# Side-chain replacements in a minibinder against superoxide reductase

An exposed strand edge poses a mixed chemical problem: its backbone offers hydrogen bonds, while the side chains around it range from oily to charged, and a binder must compensate for the water it displaces. Here a 90-residue minibinder faces such a site, with its neighbouring loops, on superoxide reductase from Eubacteriales.

Target sequence, possibly a single domain of the protein: MKFFKCNNDSLVVPVTKNFTSTDSLQSAEEITPNTVDAAEEKHKPVVTVSGKNVTVNVGSVAHPMTEEHSITSVILETQNGGQFKYLPHDSEPIVHFELGSSDQPIAAYAYCNLHGLWKVDID

Starting binder: SMNPLLEAYLARIGEQGRPRIEVEDDSIIVRIGGYVVTFSYDPDDDTVQNDFEYEGEPDEGIEIFFHQLFNDERFRDALRDFFRELRRQQ

Here is the predicted structure of the unmutated complex.
Amino acid sequence: MKFFKCNNDSLVVPVTKNFTSTDSLQSAEEITPNTVDAAEEKHKPVVTVSGKNVTVNVGSVAHPMTEEHSITSVILETQNGGQFKYLPHDSEPIVHFELGSSDQPIAAYAYCNLHGLWKVDID
Amino acid sequence: SMNPLLEAYLARIGEQGRPRIEVEDDSIIVRIGGYVVTFSYDPDDDTVQNDFEYEGEPDEGIEIFFHQLFNDERFRDALRDFFRELRRQQ
């Protein structure tokens, strides 16, 4: 799954693997998960799967949630596509996803407005 | 009844192709090309979510359009206002 950072911490996250439309994403920068030197315990997502329910906590120690420093979005990569939720800065860093029929979770991602993109694989 | 701002956004979706749009209590489901794009409302935390599934050939223009649409805070606000009003009218 590829992630392109746009202005104002907006992300474009194509669900197709061979996405190549850099011309259509003017001023966007492709970002790579798990590349920023920051506290892993606050940034690496922790995933709980129960049936079709996927809960993502960011992280094993709750990340700060303030206007200046927050997890702004959480992404669930699935076999059939992706699920995307924007978090208000005054919320808890937790998201509940529900899988579609015959879908399987692959990975969870969290974007921190100061410390970038973080990924965990779901086995 | 849908507010004029949300109607304007849905008209922009119609410019991307021949969408089939279905409105449910807590979601708007858009079928366009090989994509199923769902905008969902969670009444418990008053938030919106975007789900992407595809069953056909990739169309990068459609994907970029819908991601940019959901990245627009005004679109997310319009979705919340619409679903809040639907729930109030039940």
């Amino acid at each position: 799954m590829k992630f392109f950072k746009c202005n104002n911490d907006s992300l474009v996250v194509p669900v197709t693997k061979n996405f190549t439309s850099t011309d259509s994403l003017q001023s966007a920068e492709e970002i790579t998960p798990n590349t920023v030197d920051a506290a892993e315990e606050k940034h690496k997502p922790v995933v709980t799967v129960s049936g079709k329910n996927v809960t993502v906590n960011v992280g094993s120690v709750a990340h700060p949630m303030t206007e200046e420093h927050s997890i702004t979005s959480v992404i669930l990569e699935t076999q059939n596509g992706g699920q995307f939720k924007y978090l208000p800065h005054d919320s808890e860093p937790i998201v509940h996803f529900e899988l579609g029929s015959s879908d399987q979770p692959i990975a969870a991602y969290a974007y921190c407005n100061l410390h970038g993109l973080w990924k965990v694989d779901i086995d | 009844s849908m507010n004029p701002l949300l109607e304007a956004y849905l008209a922009r979706i119609g410019e991307q192709g021949r969408p089939r749009i279905e409105v449910e209590d807590d979601s708007i489901i858009v079928r366009i090309g090989g994509y199923v794009v769902t905008f969902s409302y969670d009444p418990d935390d008053d938030t919106v979510q975007n789900d992407f599934e595809y069953e056909g050939e990739p169309d990068e223009g459609i994907e970029i359009f819908f991601h940019q649409l959901f990245n627009d805070e005004r679109f997310r606000d319009a979705l919340r206002d619409f679903f809040r009003e639907l729930r109030r009218q039940q």

All structures and binding outcomes here are computer predictions, not measurements. Each variant is made from, and compared with, the template, meaning the best design so far. Target residues are always labelled as such, and all others belong to the binder.

## E63A

Q: What happens when E63, in helix 2, is trimmed to alanine?

A: Predicted binding is about the same. E63 rests on target P14 and hydrogen-bonds to target T16 and the backbone of target V15, whereas alanine only grazes target T16. The glutamate's bonds seem dispensable, perhaps because shifts in nearby contacts compensate. The template keeps E63.

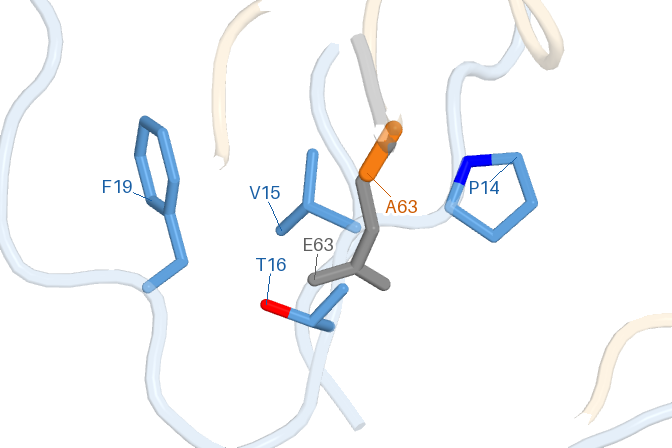
E63A beside target P14, V15 and T16, with the old side chain gray, the new one orange and target residues blue. Only one of the repeated predictions is pictured each time, with dashes for its possible hydrogen bonds; the text goes by what most predictions agree on, which may be fewer bonds.

## H67R

Q: How does arginine fare in place of H67, a turn further along helix 2?

A: The modelled interface deteriorates sharply. H67 nestles against target V12, V13 and F84 and hydrogen-bonds to the backbone of target V13. The variant cannot be placed reliably, but a long, charged side chain plausibly suits this nonpolar patch poorly.

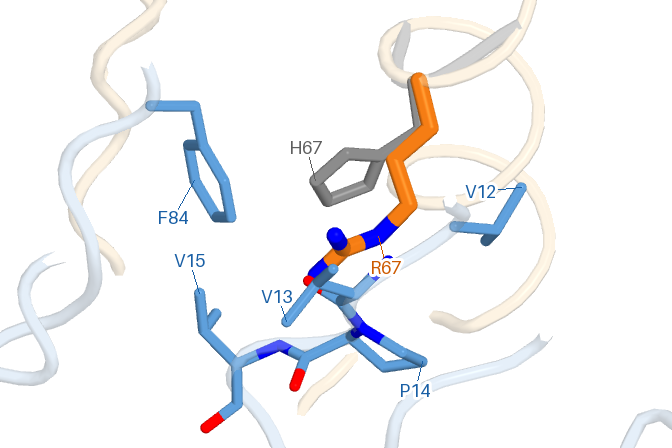
H67R laid onto the template's pose, near target V12, V13 and F84.

## E63R

Q: What follows from reversing the charge at position 63?

A: Predicted binding is far weaker, and no dependable binding geometry emerges. Since alanine is tolerated, losing the glutamate is unlikely to be the cause. Arginine's bulk or charge probably fits badly beside target P14, V15 and T16.

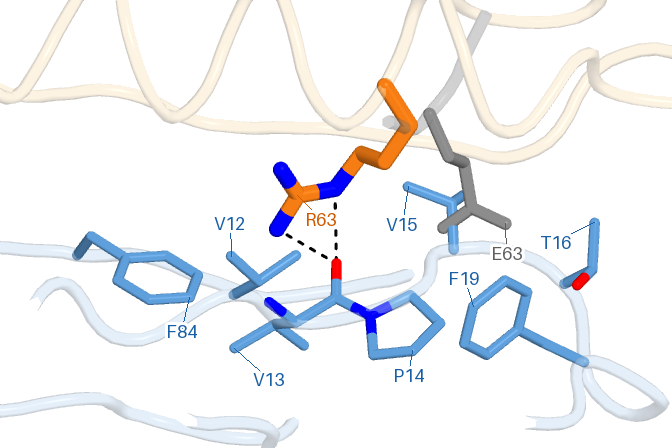
E63R with target P14, V15, T16 and F19.

## D51L

Q: What does leucine do in place of D51, on strand 4?

A: The modelled interface holds about level. Both side chains lie against target Q83. Neighbouring Q49 loses its contacts with target Q83 and F97 while packing is gained elsewhere, so the changes may cancel. The replacement is not kept.

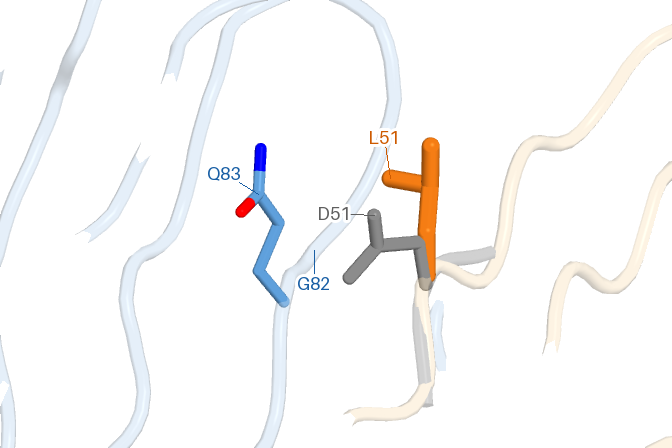
D51L next to target G82 and Q83.

## E63Y

Q: How does an aromatic ring at position 63 compare with glutamate?

A: Predicted binding becomes much weaker. The model finds no convincing arrangement, so tyrosine's contacts are unknown. Taken with alanine and arginine, this suggests limited room for large side chains against target P14 and T16.

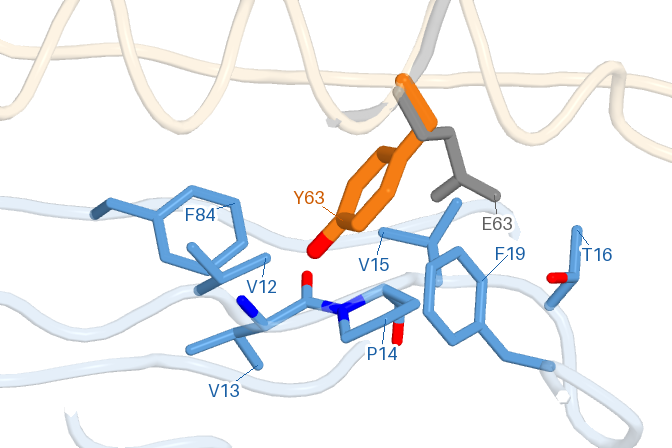
E63Y superimposed on the template's pose, by target P14, V15 and T16.

## I64A

Q: What is the effect of shortening I64, in helix 2, to alanine?

A: The modelled interface deteriorates badly. I64 fits against target F19 and L25, and without it the binder's placement is uncertain. A methyl group is probably too small to cover these hydrophobic side chains.

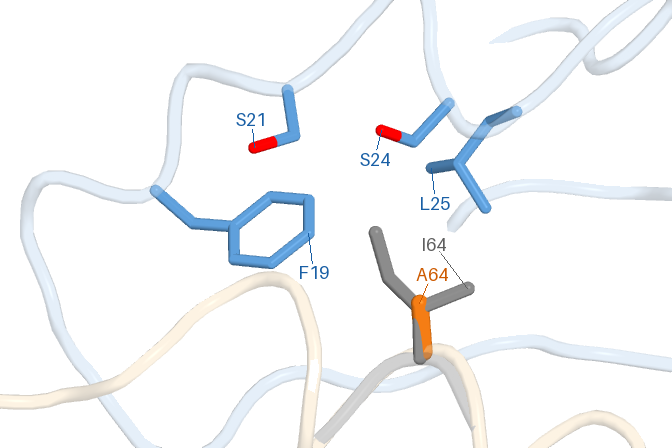
I64A overlaid on the template's pose, with target F19 and L25.

## T47S

Q: What changes when T47, on strand 4, becomes serine?

A: Predicted binding hardly moves. Serine preserves the hydrogen bond to target K85 but gives up threonine's packing against it, so the methyl group appears to add little. T47 stays.

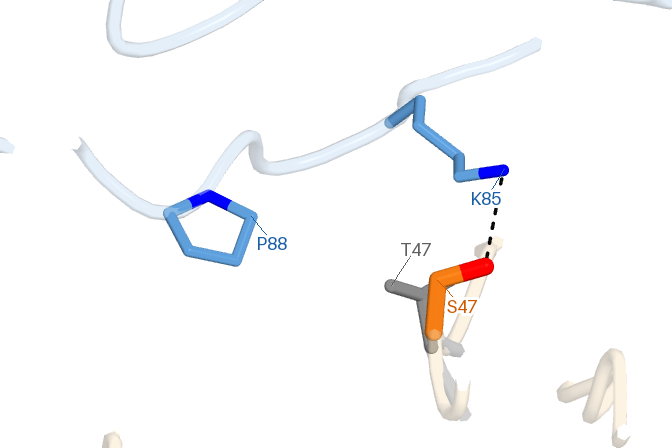
T47S alongside target K85 and P88.

## N50M

Q: How does methionine fare in place of N50, on strand 4?

A: The modelled interface improves. Both residues pair with target F84 through the backbone, but methionine also lies against that residue, and E63 gains packing with target T16. A flexible, nonpolar side chain likely suits the aromatic neighbour better than an amide does. N50M enters the template.

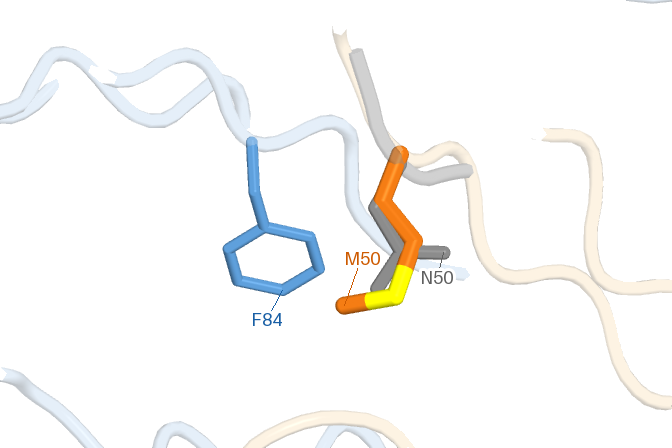
N50M beside target F84.

## Q49R

Q: What does arginine bring to position 49, on the same strand?

A: Predicted binding is essentially unchanged. Arginine still touches target F97 but lacks glutamine's hydrogen bond to target Q83, suggesting that this bond matters little. The template retains Q49.

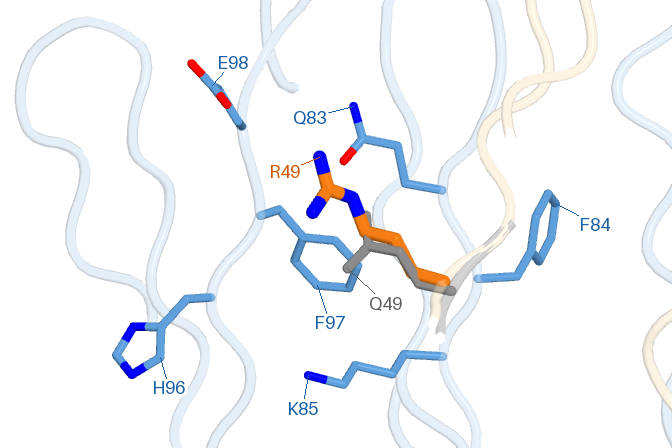
Q49R among target Q83, K85, F97 and E98.

## D45E

Q: What happens when loop residue D45 is lengthened to glutamate?

A: Predicted binding is weaker. The salt bridge to target K85 survives, but Y54 loses a backbone hydrogen bond with target N80, and E63 loses its hydrogen bond to target T16. The longer acid may keep its partner by nudging the binder out of position.

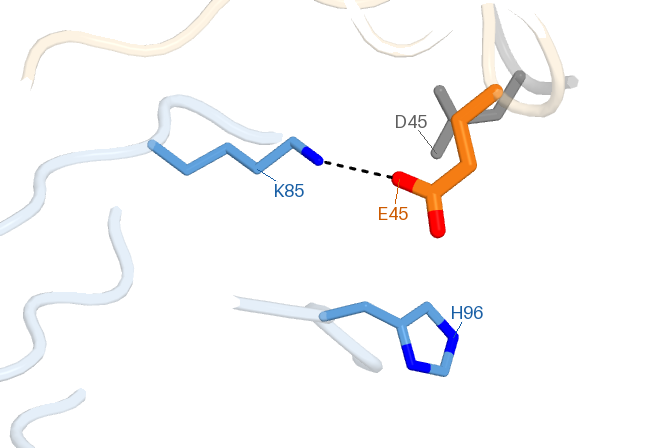
D45E near target K85 and H96.

## H67I

Q: How does isoleucine compare with histidine at position 67?

A: The modelled interface deteriorates severely. Isoleucine meets target V12 and V13 but neither reaches target F84 nor bonds to the backbone of target V13. New contacts from E63 and F70 apparently cannot make up the loss.

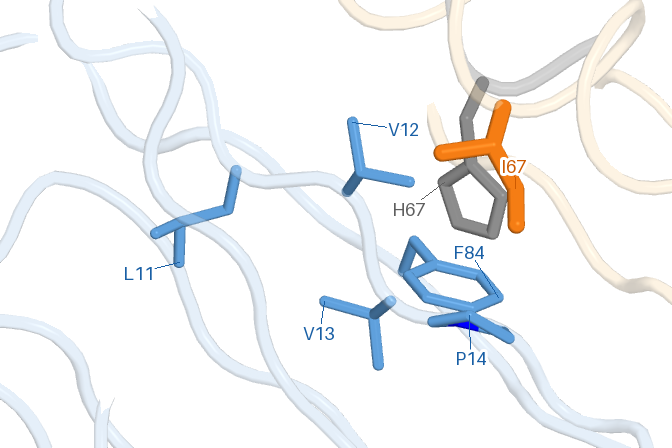
H67I with target V12, V13 and F84.

## E60N

Q: What results from exchanging E60, in helix 2, for the shorter, neutral asparagine?

A: Predicted binding stays much as it was. Asparagine loses touch with target S21 but still contacts target F19 and bonds to the backbone of target T20, which may be enough. E60 remains.

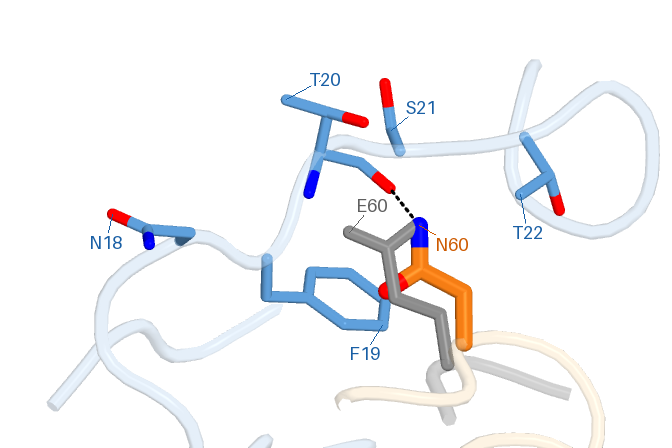
E60N by target F19, T20 and S21.

## P58T

Q: What does threonine do in place of P58, in the loop before helix 2?

A: The modelled interface is comparable. Either residue leans on target T16, so proline's rigid ring seems unnecessary for this contact. The template is unchanged.

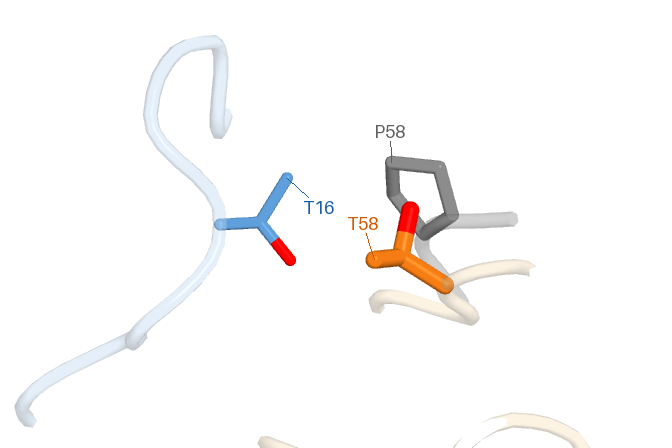
P58T next to target T16.

## E60Q

Q: What if position 60 keeps its length but loses its charge?

A: Little changes in predicted binding. Glutamine holds on to target F19 and hydrogen-bonds with target T20, while letting go of target S21. As with asparagine, the charge looks optional, and the replacement is not adopted.

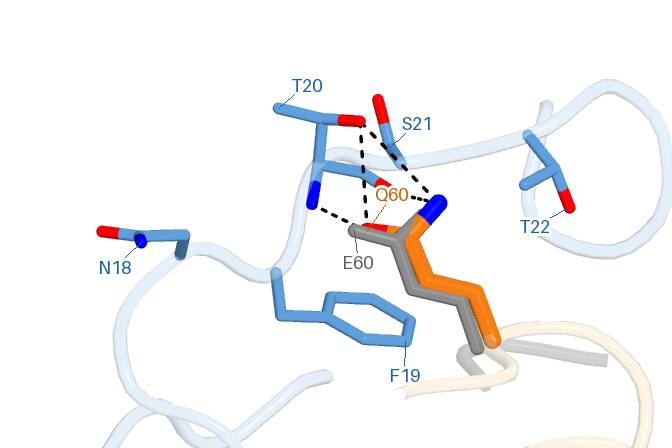
E60Q alongside target F19, T20 and S21.

## M50H

Q: How does histidine fare in place of the template's M50?

A: Predicted binding is far weaker. Histidine keeps both the backbone pairing and the packing with target F84, so the contacts do not explain the drop. One possibility is the cost of burying a polar ring.

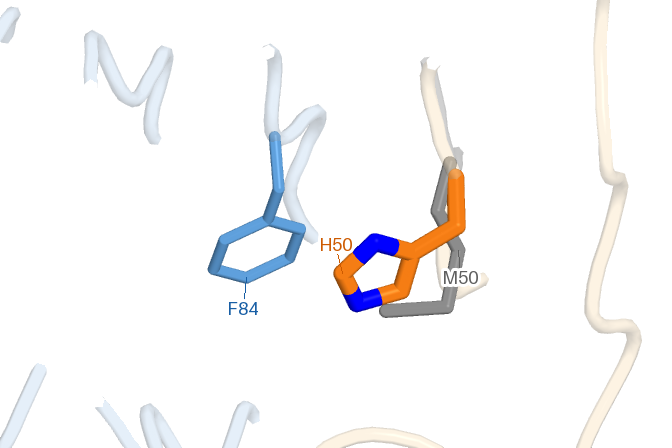
M50H near target F84.

## H67L

Q: What is the effect of leucine at position 67?

A: The modelled interface deteriorates, though less than with isoleucine or arginine. Leucine covers target V12, V13, P14 and F84, but its side chain cannot bond to the backbone of target V13. Histidine's advantage probably lies in combining compact packing with that hydrogen bond.

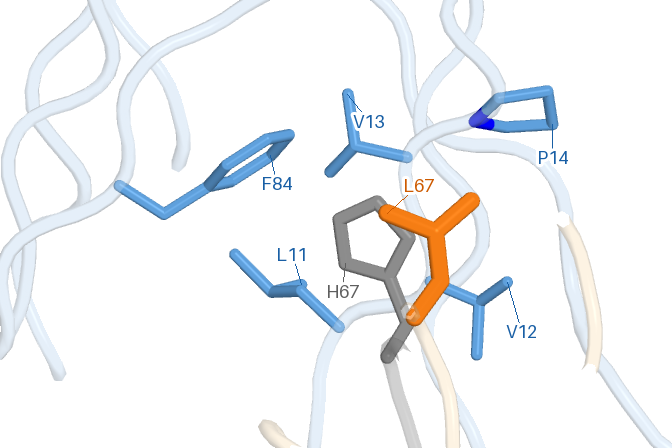
H67L among target V12, V13, P14 and F84.

## F52I

Q: What follows when F52, on strand 4, becomes isoleucine?

A: Predicted binding is stronger. Both residues sit against target V15 and F84 and pair with the backbone of target G82, leaving no obvious cause in the contacts. The smaller, β-branched side chain may fit more easily or steady the strand. F52I joins N50M in the template.

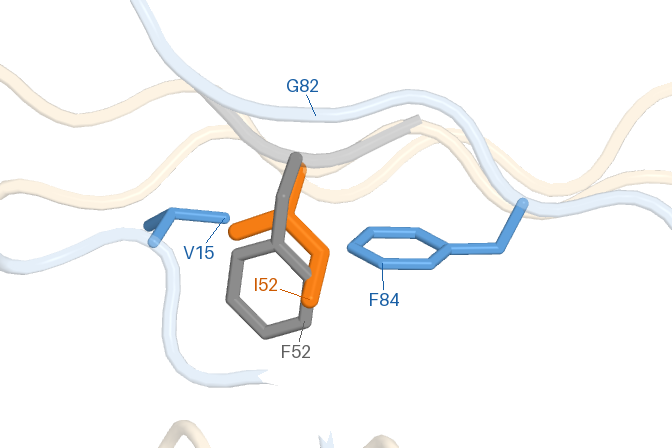
F52I with target V15, G82 and F84.

## D51R

Q: What does a charge reversal do at position 51?

A: The modelled interface improves. Arginine still lies along target Q83 and adds a hydrogen bond to the backbone of target E98, although Q49 loses its bond to target Q83. Since leucine makes no real difference here, arginine's reach and hydrogen-bonding tip are the likely advantage. D51R is carried forward.

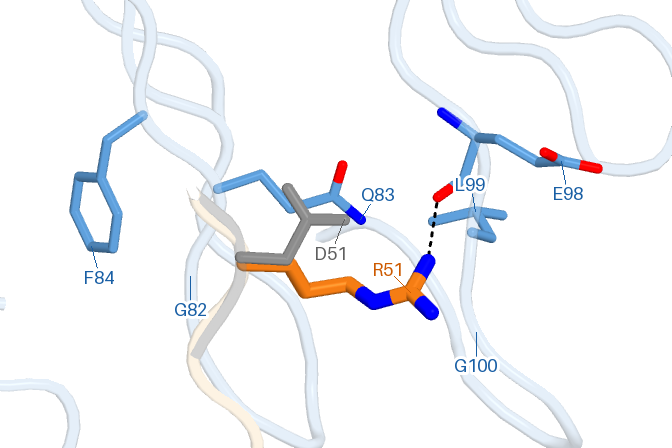
D51R beside target Q83 and E98.

## R51Y

Q: How does tyrosine compare with the template's R51?

A: Predicted binding is much weaker. Tyrosine keeps contact with target Q83 but loses the bond to target E98, and E63 no longer packs against target V15. Aspartate and leucine also lack that bond, so an awkward fit of the ring may add to the loss. R51 stays.

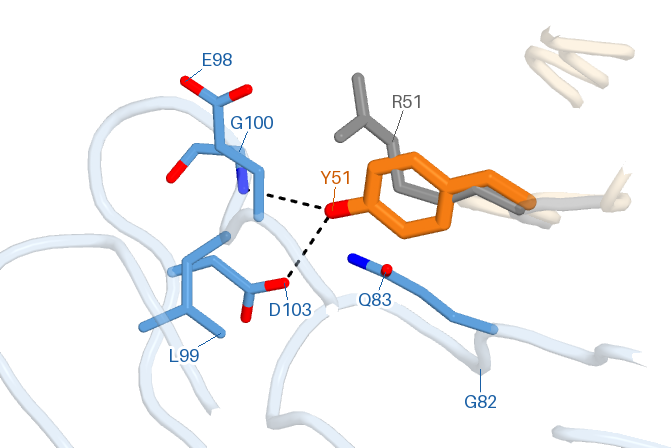
R51Y near target Q83, E98 and D103.

## N50M/D51R/F52I and what the target wants

The best design overall carries N50M/D51R/F52I. Its interface is modelled with confidence, and its predicted binding is far stronger than the starting binder's.

Final binder: SMNPLLEAYLARIGEQGRPRIEVEDDSIIVRIGGYVVTFSYDPDDDTVQMRIEYEGEPDEGIEIFFHQLFNDERFRDALRDFFRELRRQQ

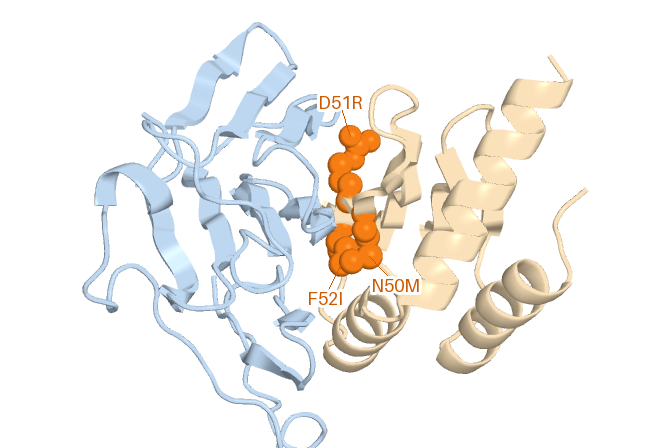
The final complex, with the target pale blue, the binder pale orange and the N50M/D51R/F52I side chains as orange spheres.

The predictions favor a binder strand that pairs with the backbone of target G82 and F84. It does best with nonpolar methionine at 50 and isoleucine at 52 against target F84, and with arginine at 51 reaching the backbone of target E98. On helix 2, they favor a substantial hydrophobic residue such as I64 against target F19 and L25, and histidine at 67 for both packing and hydrogen bonding. Aspartate is preferred to glutamate at 45, opposite target K85.

Positions 47, 49, 58 and 60 tolerate the replacements tried, and 63 accepts alanine. The choices to avoid, according to the predictions, are histidine at 50, tyrosine at 51, bulky arginine or tyrosine at 63, alanine at 64, and arginine, isoleucine or leucine at 67.